The starting design is an antibody Fv directed at a DUF448 domain-containing protein from Campylobacter.

Target sequence: MNKNNPIRTCVLCRLKFSQSALYRYRYNGKNLEYGKGKGRSFYLCGDCLKKDEKIVKKILDRHTKGANLDVSSLKEIFLDVKC

Starting design: VH: QVQLQESGPGLVKPSETLSLTCAVSGYSISDIFLLGWIRQPPGKGLEWIGSITDLLDTTYNPSLKSRVTISVDTSKNQFSLKLSSVTAADTAVYYCAGENYEGQGFANWGQGTLVTVSS VL: QSVLTQPPSVSAAPGQKVTISCSGSSSSDAIQLISWYQQLPGTAPKKLIYDNTKRPSGIPDRFSGSKSGTSATLGITGLQTGDEADYYCGTRDRNFIVVFGGGTKLEIK

Structure prediction before any mutation:
């Protein structure tokens, strides 16, 4: 059992990965937050972030309640992900 | 509760386009994670043709990719397969199928429709 | 490109146990989640196992799945004559490519 690095599901491809292998996001109702923190996280694998921007935008909208955030917001956290 | 039903011509001439439609009932097609087409030549195994996600992202079997188009008509709750330039090797039972969010793999299948490619 | 290899056939007597193997190629990307399908003669495939080990509702627990590395196994205990069918493993990779094994014919003798 991987209690320190649990298995999570990429919201786009629905495959399972260790948490450390995924980009971790949280939506607070206004802004996209990155990495550890309070609230419900959603996760994306690197291959899914490289998909066509139209597809990536749709999954972003789904998990941010249609806040119309730019796909670039998902890329801002790559310095904070994968310690 | 989700039901899928294939429809289309059972006989197609060589070099023409095979065209099938899958009607979905009991559920909105927009809420099914992955919709796919799978075929099975008589006496042979299953061959995945291609799939489309609820985000309209399509993926095709590389061996068929140049000949395949899959599309969705959400207003009719249907999705379709077109396979161009058919030969006798494309004779098979064609299934439509869906993967839900419960887990990986095609949980719902149509009954299948035989398509014969013959002069 | 993933390849899933299954034995062409297996046989066993009623009441016995059988296992069906599904071996992934060493050249494949990560094979994470294996599904198993039963295809009774003249019918569409039916999902028996998903996510390596889980059973859909209505599938009896005499059907079980396991996975080690890129290899998976379907186990069937208490074999019944109605279990005579073709069995397929399948997987979907990160690029949404779906691959099925070649299928295994189970004969009940």

Heavy- and light-chain residues carry the prefixes H: and L:, target residues carry none, and numbering is sequential along each chain. All structures and binding effects are model predictions, which experiments might not reproduce.

The heavy chain's CDR-H2 lies along a target helix, where H:L55 rests against K58 and I59. Nearby, H:D54 and H:D57 form salt bridges with R62 and K51. H:F33 and H:Y101 meet R14 on a target strand, and H:Y101 also hydrogen-bonds to R62. The light chain covers L12 to F17, with salt bridges from L:D51 to K16 and from L:R94 to D47.

## Step 1: H:F33D and H:D54S

The predicted affinity of the H:F33D, H:D54S variant falls sharply. The swaps remove the CDR-H1 ring beside R14 and the charge paired with R62. The variant cannot be placed reliably on the target, and neither swap can be blamed individually.

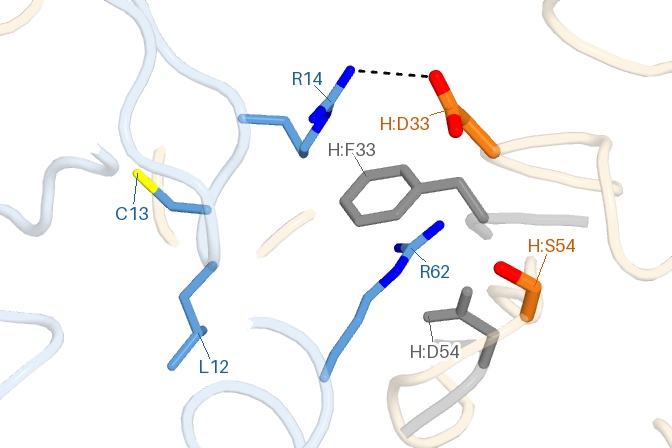
H:F33D and H:D54S near L12, C13, R14 and R62, with old side chains in gray, new ones in orange and target residues in blue. Throughout, dashed lines are the polar contacts of just the one model drawn; the description keeps to bonds found in a majority of the models.

## Step 2: H:D54E

The binder is changed by H:D54E alone, and predicted binding is impaired. Glutamate retains the charge that pairs with R62 and adds a methylene group. No dependable complex emerges in this background, so contacts cannot explain the loss.

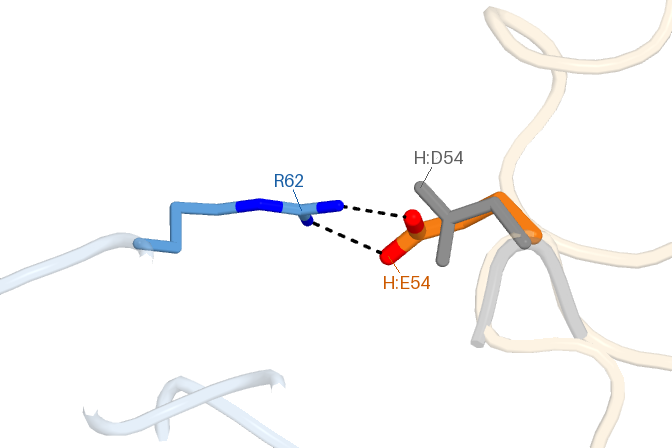
H:D54E beside R62.

## Step 3: L:R92S

L:R92S appears detrimental to predicted binding. The CDR-L3 arginine hydrogen-bonds to the C13 backbone, whereas serine only grazes L15 and is probably too short to substitute. CDR-L1 gains contact with L15 and F17, but the hydrogen bonds from H:Y101 to R62 and from L:Q32 to the K16 backbone disappear.

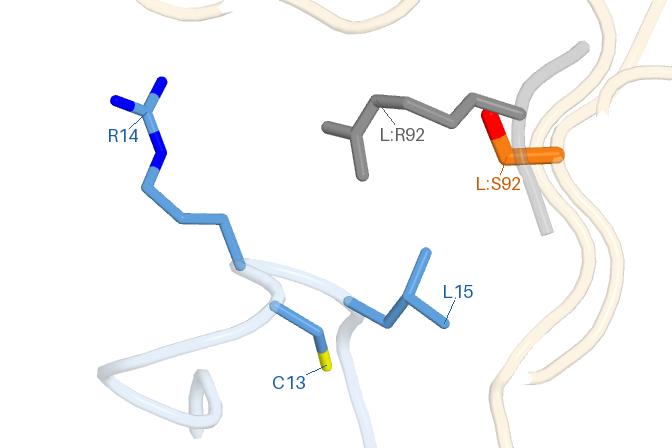
L:R92S with C13, R14 and L15.

## Step 4: H:F33I

The H:F33I variant is predicted to bind much worse, and its position on the target is uncertain. Isoleucine is still hydrophobic, which suggests that R14 is better served by a flat aromatic face than by a branched aliphatic group.

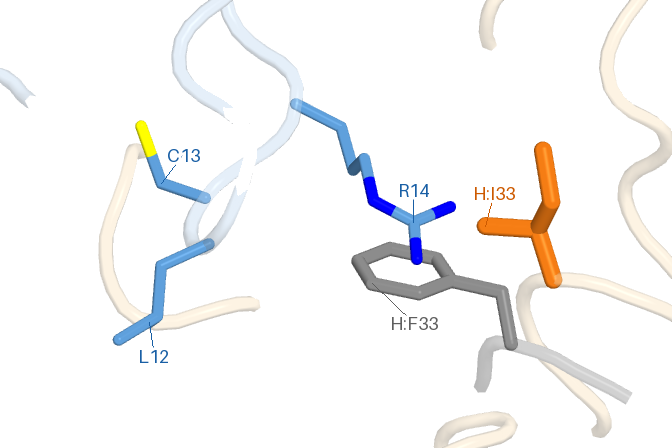
H:F33I with L12, C13 and R14.

## Step 5: H:L55W and H:L56E

Carrying H:L55W and H:L56E, the binder is expected to attach far less firmly. H:L55 fits against K58 and I59 and makes a backbone hydrogen bond to K58, which H:L56 only brushes. Tryptophan may crowd the helix, or the added charge may disturb CDR-H2, but no reliable complex is available to distinguish these possibilities.

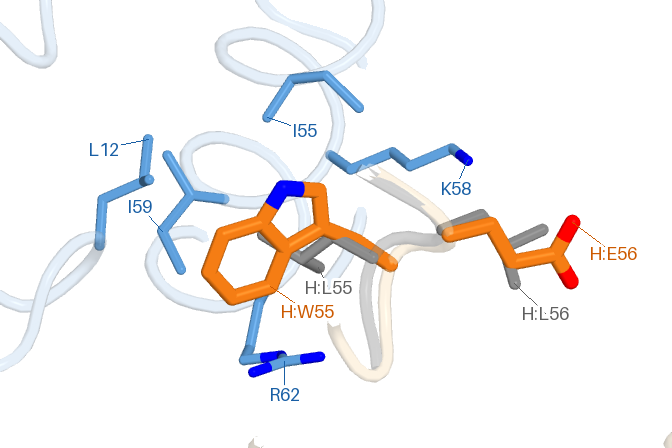
H:L55W and H:L56E overlaid on the earlier pose, with L12, I55, K58, I59 and R62.

## Step 6: L:F96W

The L:F96W variant's computed affinity drops steeply. The CDR-L3 phenylalanine nestles among the loop residues L12, C13 and K51. Tryptophan yields no trustworthy placement, possibly because its larger ring system does not fit there.

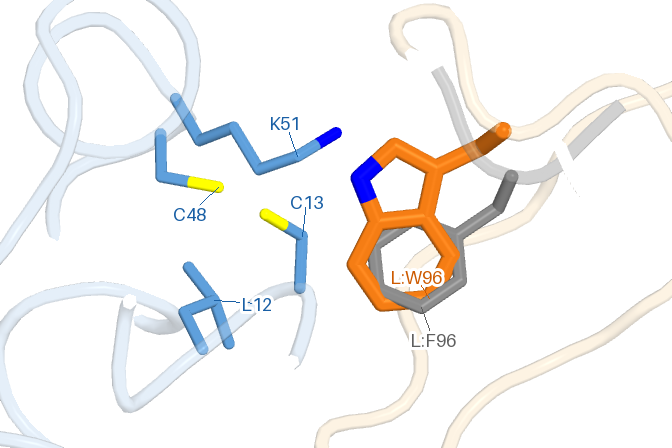
L:F96W with L12, C13, C48 and K51.

## Step 7: L:A30F

The next swap is L:A30F, and predicted binding is enhanced. In CDR-L1, alanine has no lasting contact with the target, while phenylalanine lies against the hydrophobic L15 and F17. Its neighbor L:I31 now meets I7 and forms a backbone-to-backbone hydrogen bond with K16, and H:L55 reaches I55.

In exchange, L:Q32 and L:D51 lose their bonds to K16, and L:R94 leaves L15. The benefit may therefore come from a resettled interface rather than from the ring itself. This variant becomes the working design.

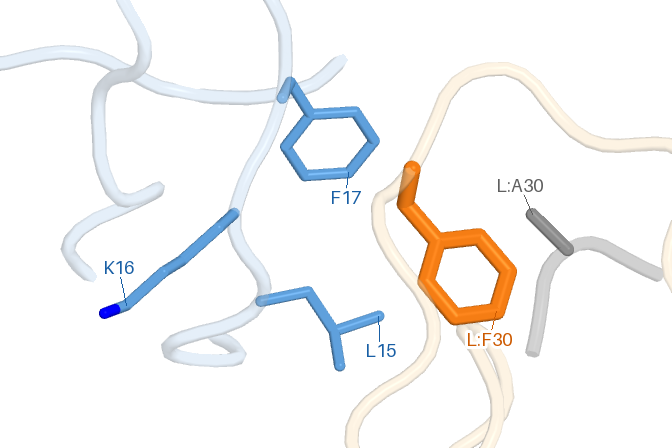
L:A30F with L15, K16 and F17, the old binder overlaid on the new pose.

## Step 8: L:D51K and L:R92M

Together, L:D51K and L:R92M appear highly detrimental to predicted binding. The first puts a positive charge in CDR-L2 near K16, which the aspartate now only skims. The second removes the side-chain donor to the C13 backbone. Either could matter, and the variant has no reliable placement.

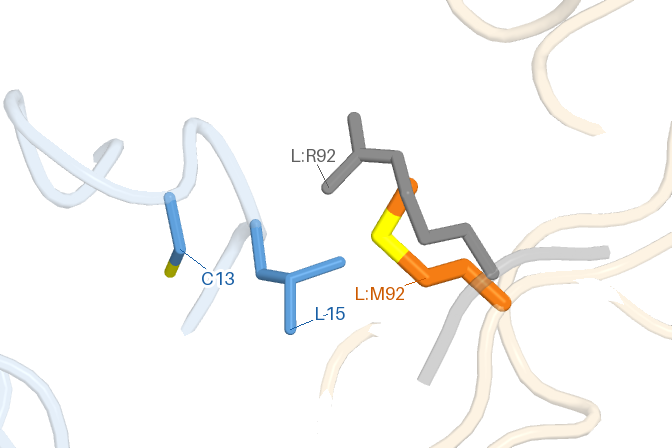
L:R92M overlaid on the earlier pose, with C13 and L15.

## Step 9: L:I31V

The L:I31V variant binds worse in the prediction. Valine keeps the contacts with I7 and K16, including the backbone hydrogen bond, but L:F96 loses L12 and K51. The smaller side chain may subtly shift how the light chain sits.

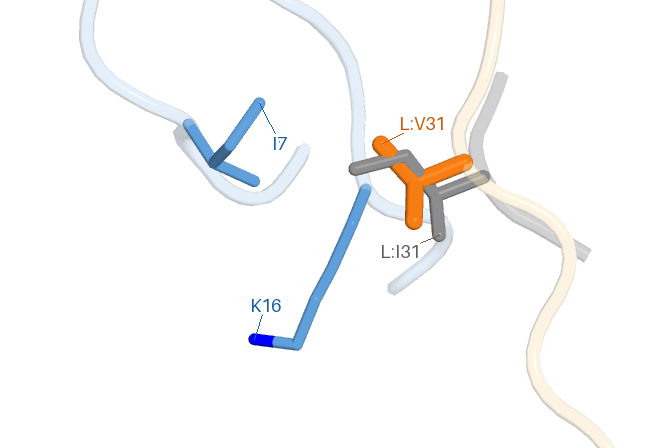
L:I31V with I7 and K16.

## Step 10: L:D29S

With L:D29S, the modelled binder attaches much less firmly. Aspartate lightly touches F17 and A21, while serine makes no consistent contact. L:Q32 regains its bond to K16, but L:F30 leaves L15 and F17, and L:I31 leaves I7. The aspartate plausibly helps position CDR-L1.

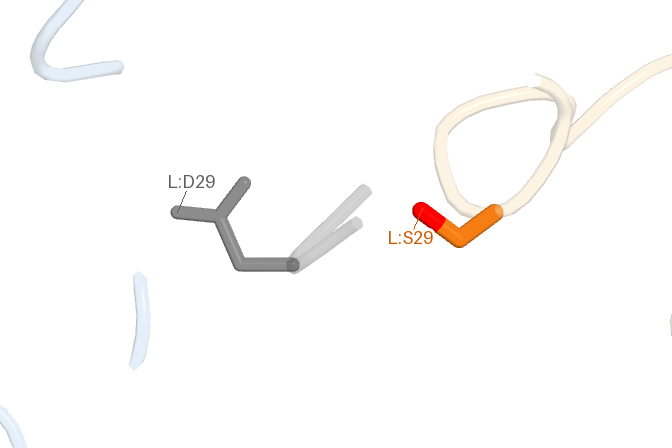
L:D29S, the old binder overlaid on the new pose, with no target residue close enough to draw.

## Step 11: H:Q104A and L:D29N

Predicted affinity decreases greatly for the H:Q104A, L:D29N variant. The light contacts of H:Q104 with L15 and of L:D29 with F17 and A21 vanish, and L:F30 again loses L15. This fits a role for the aspartate's charge, although the CDR-H3 swap may also contribute.

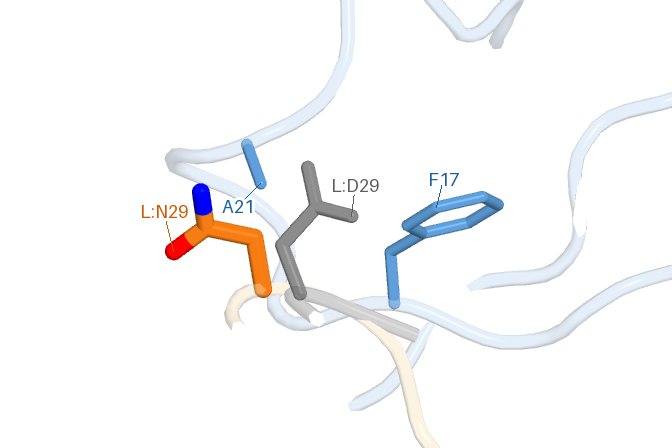
L:D29N with F17 and A21.

## Step 12: L:K54Y

Introducing L:K54Y has essentially no net effect on predicted binding. This CDR-L2 lysine starts out near the like-charged K16, but in the working design it has no stable contact, and neither does tyrosine. The swap is not kept.

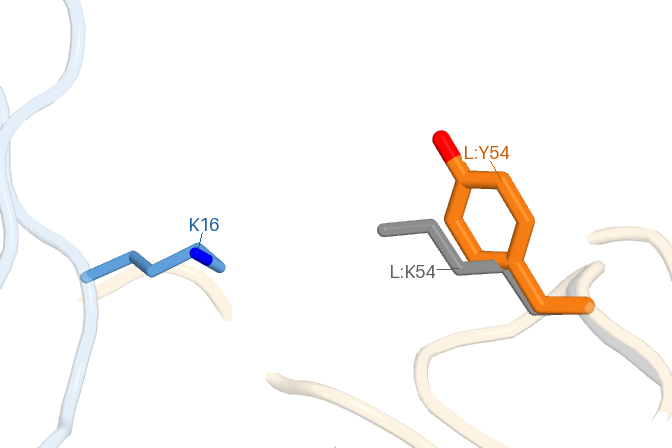
L:K54Y near K16.

## Step 13: L:I31R

L:I31R appears unfavorable for predicted binding. Arginine preserves the contacts with I7 and K16, while L:D29 gains a backbone bond to S18 and contact with A21, and H:D57 closes against K51. However, H:Y101 loses its bond to R62, L:R92 its bond to C13, and L:F96 its contact with L12. As with valine, the cost seems to arise away from the swapped residue.

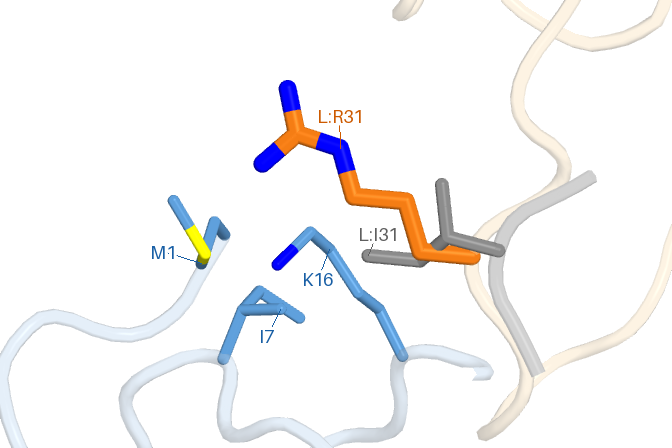
L:I31R with M1, I7 and K16.

## Step 14: H:E102D

The H:E102D variant is predicted to bind better. Neither acid makes sustained contact from this CDR-H3 position, and the only gain is that H:D57 settles against K51. The contacts do not readily explain the improvement, which may be indirect. The swap joins the working design.

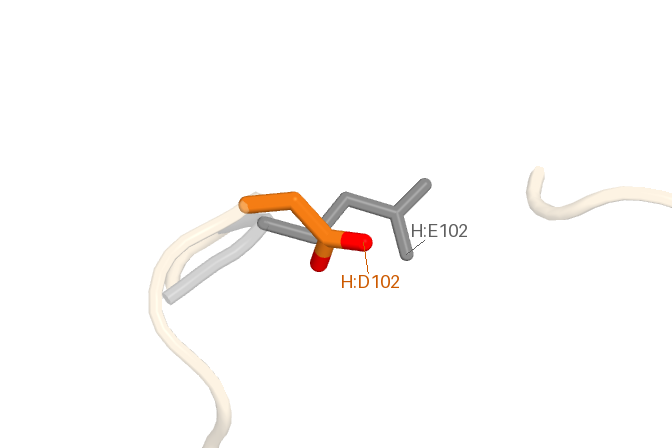
H:E102D, with no target residue close enough to draw.

## Step 15: H:D54E and L:D93E

Carrying H:D54E and L:D93E, the binder is expected to attach more firmly. H:E54 maintains the salt bridge with R62, and L:E93, like the aspartate, only grazes L15. L:N95 gains contact with D47, while H:Y101 loses its bond to R62.

H:D54E was unfavorable alone in step 2, so its effect may depend on the accompanying swap or the intervening ones. Neither change can be credited separately, and both are carried forward.

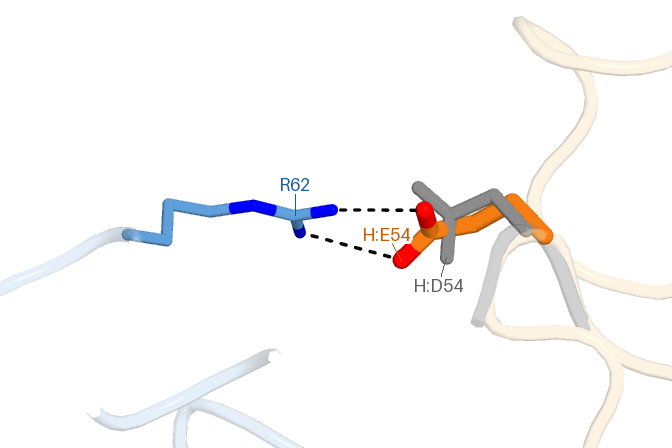
H:D54E beside R62.

## Step 16: L:F30G

The L:F30G variant's predicted affinity is roughly maintained. Glycine gives up the ring's contact with L15 and F17 and only brushes K16 and F17, while L:D29 loses A21. The ring thus seems dispensable in this background, for reasons the contacts leave unclear. The working design retains phenylalanine.

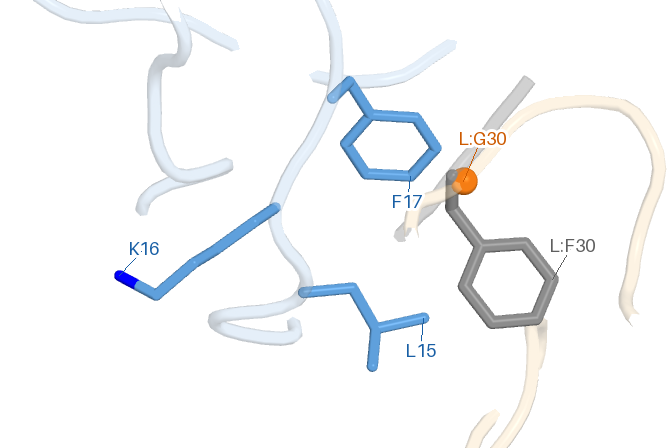
L:F30G with L15, K16 and F17.

## Step 17: H:E54W and L:E93I

The binder is altered by H:E54W and L:E93I, and computed binding is impaired. Tryptophan trades the R62 salt bridge for contact with I59 and R62 and a hydrogen bond to the L12 backbone. Isoleucine still only skims L15. H:L55 gains L12, but H:D57 fits less closely against K51 and L:D29 leaves A21. The lost charge pair is a plausible cause, though neither swap is isolated.

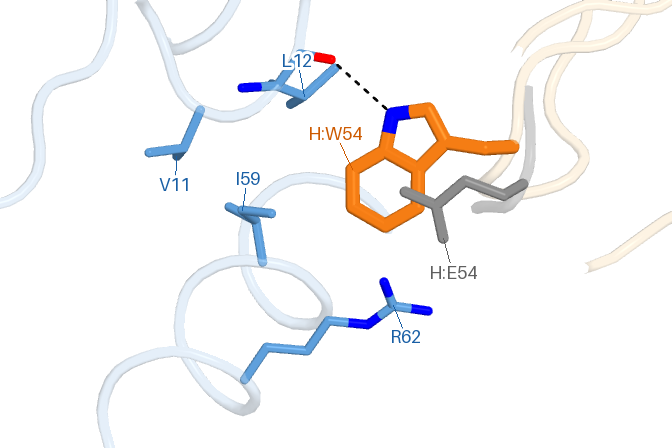
H:E54W with V11, L12, I59 and R62.

## The final design

The best design overall is that of step 15, which carries L:A30F, H:E102D, H:D54E and L:D93E. Its interface is modelled with confidence, and its predicted binding is far better than at the start.

Final sequence: VH: QVQLQESGPGLVKPSETLSLTCAVSGYSISDIFLLGWIRQPPGKGLEWIGSITELLDTTYNPSLKSRVTISVDTSKNQFSLKLSSVTAADTAVYYCAGENYDGQGFANWGQGTLVTVSS VL: QSVLTQPPSVSAAPGQKVTISCSGSSSSDFIQLISWYQQLPGTAPKKLIYDNTKRPSGIPDRFSGSKSGTSATLGITGLQTGDEADYYCGTRERNFIVVFGGGTKLEIK

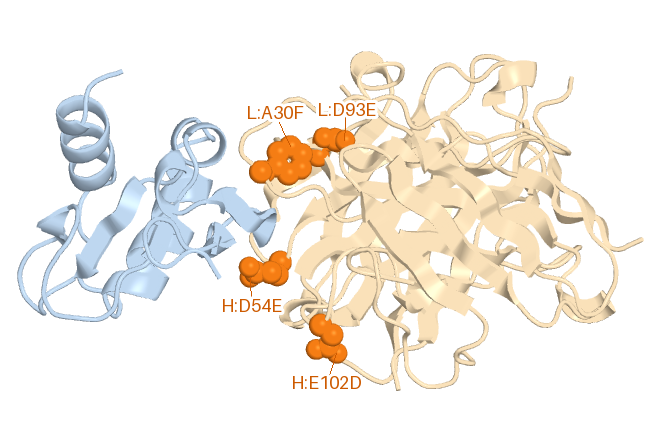
The final complex, with the target in pale blue, the binder in pale orange and side chains that differ from the start as orange spheres.

## What the target wants

The predictions favor a binder that covers L12 to F17 and pairs with the surrounding charges. The preferred designs place acids at H:54 and H:57, opposite R62 and K51, and arginine at L:94, opposite D47, although the last two positions are never varied. They keep H:L55 against K58 and I59, phenylalanine at H:33 beside R14, and another at L:96 among L12, C13 and K51.

Along the target backbone, the predictions favor arginine at L:92 for bonding to C13 and isoleucine at L:31 beside I7 and K16, supported by aspartate at L:29. L:30 accepts phenylalanine or glycine in the final background, and the shorter acid is preferred at H:102 despite making no direct contact.

The changes to avoid, by these predictions, are losing the ring at H:33, enlarging L:96 to tryptophan, and replacing L:D29, L:I31 or L:R92. Neutral residues at H:54 and tryptophan at H:55 also fare poorly, though only paired swaps test them. Even conservative swaps need checking in the design that will carry them.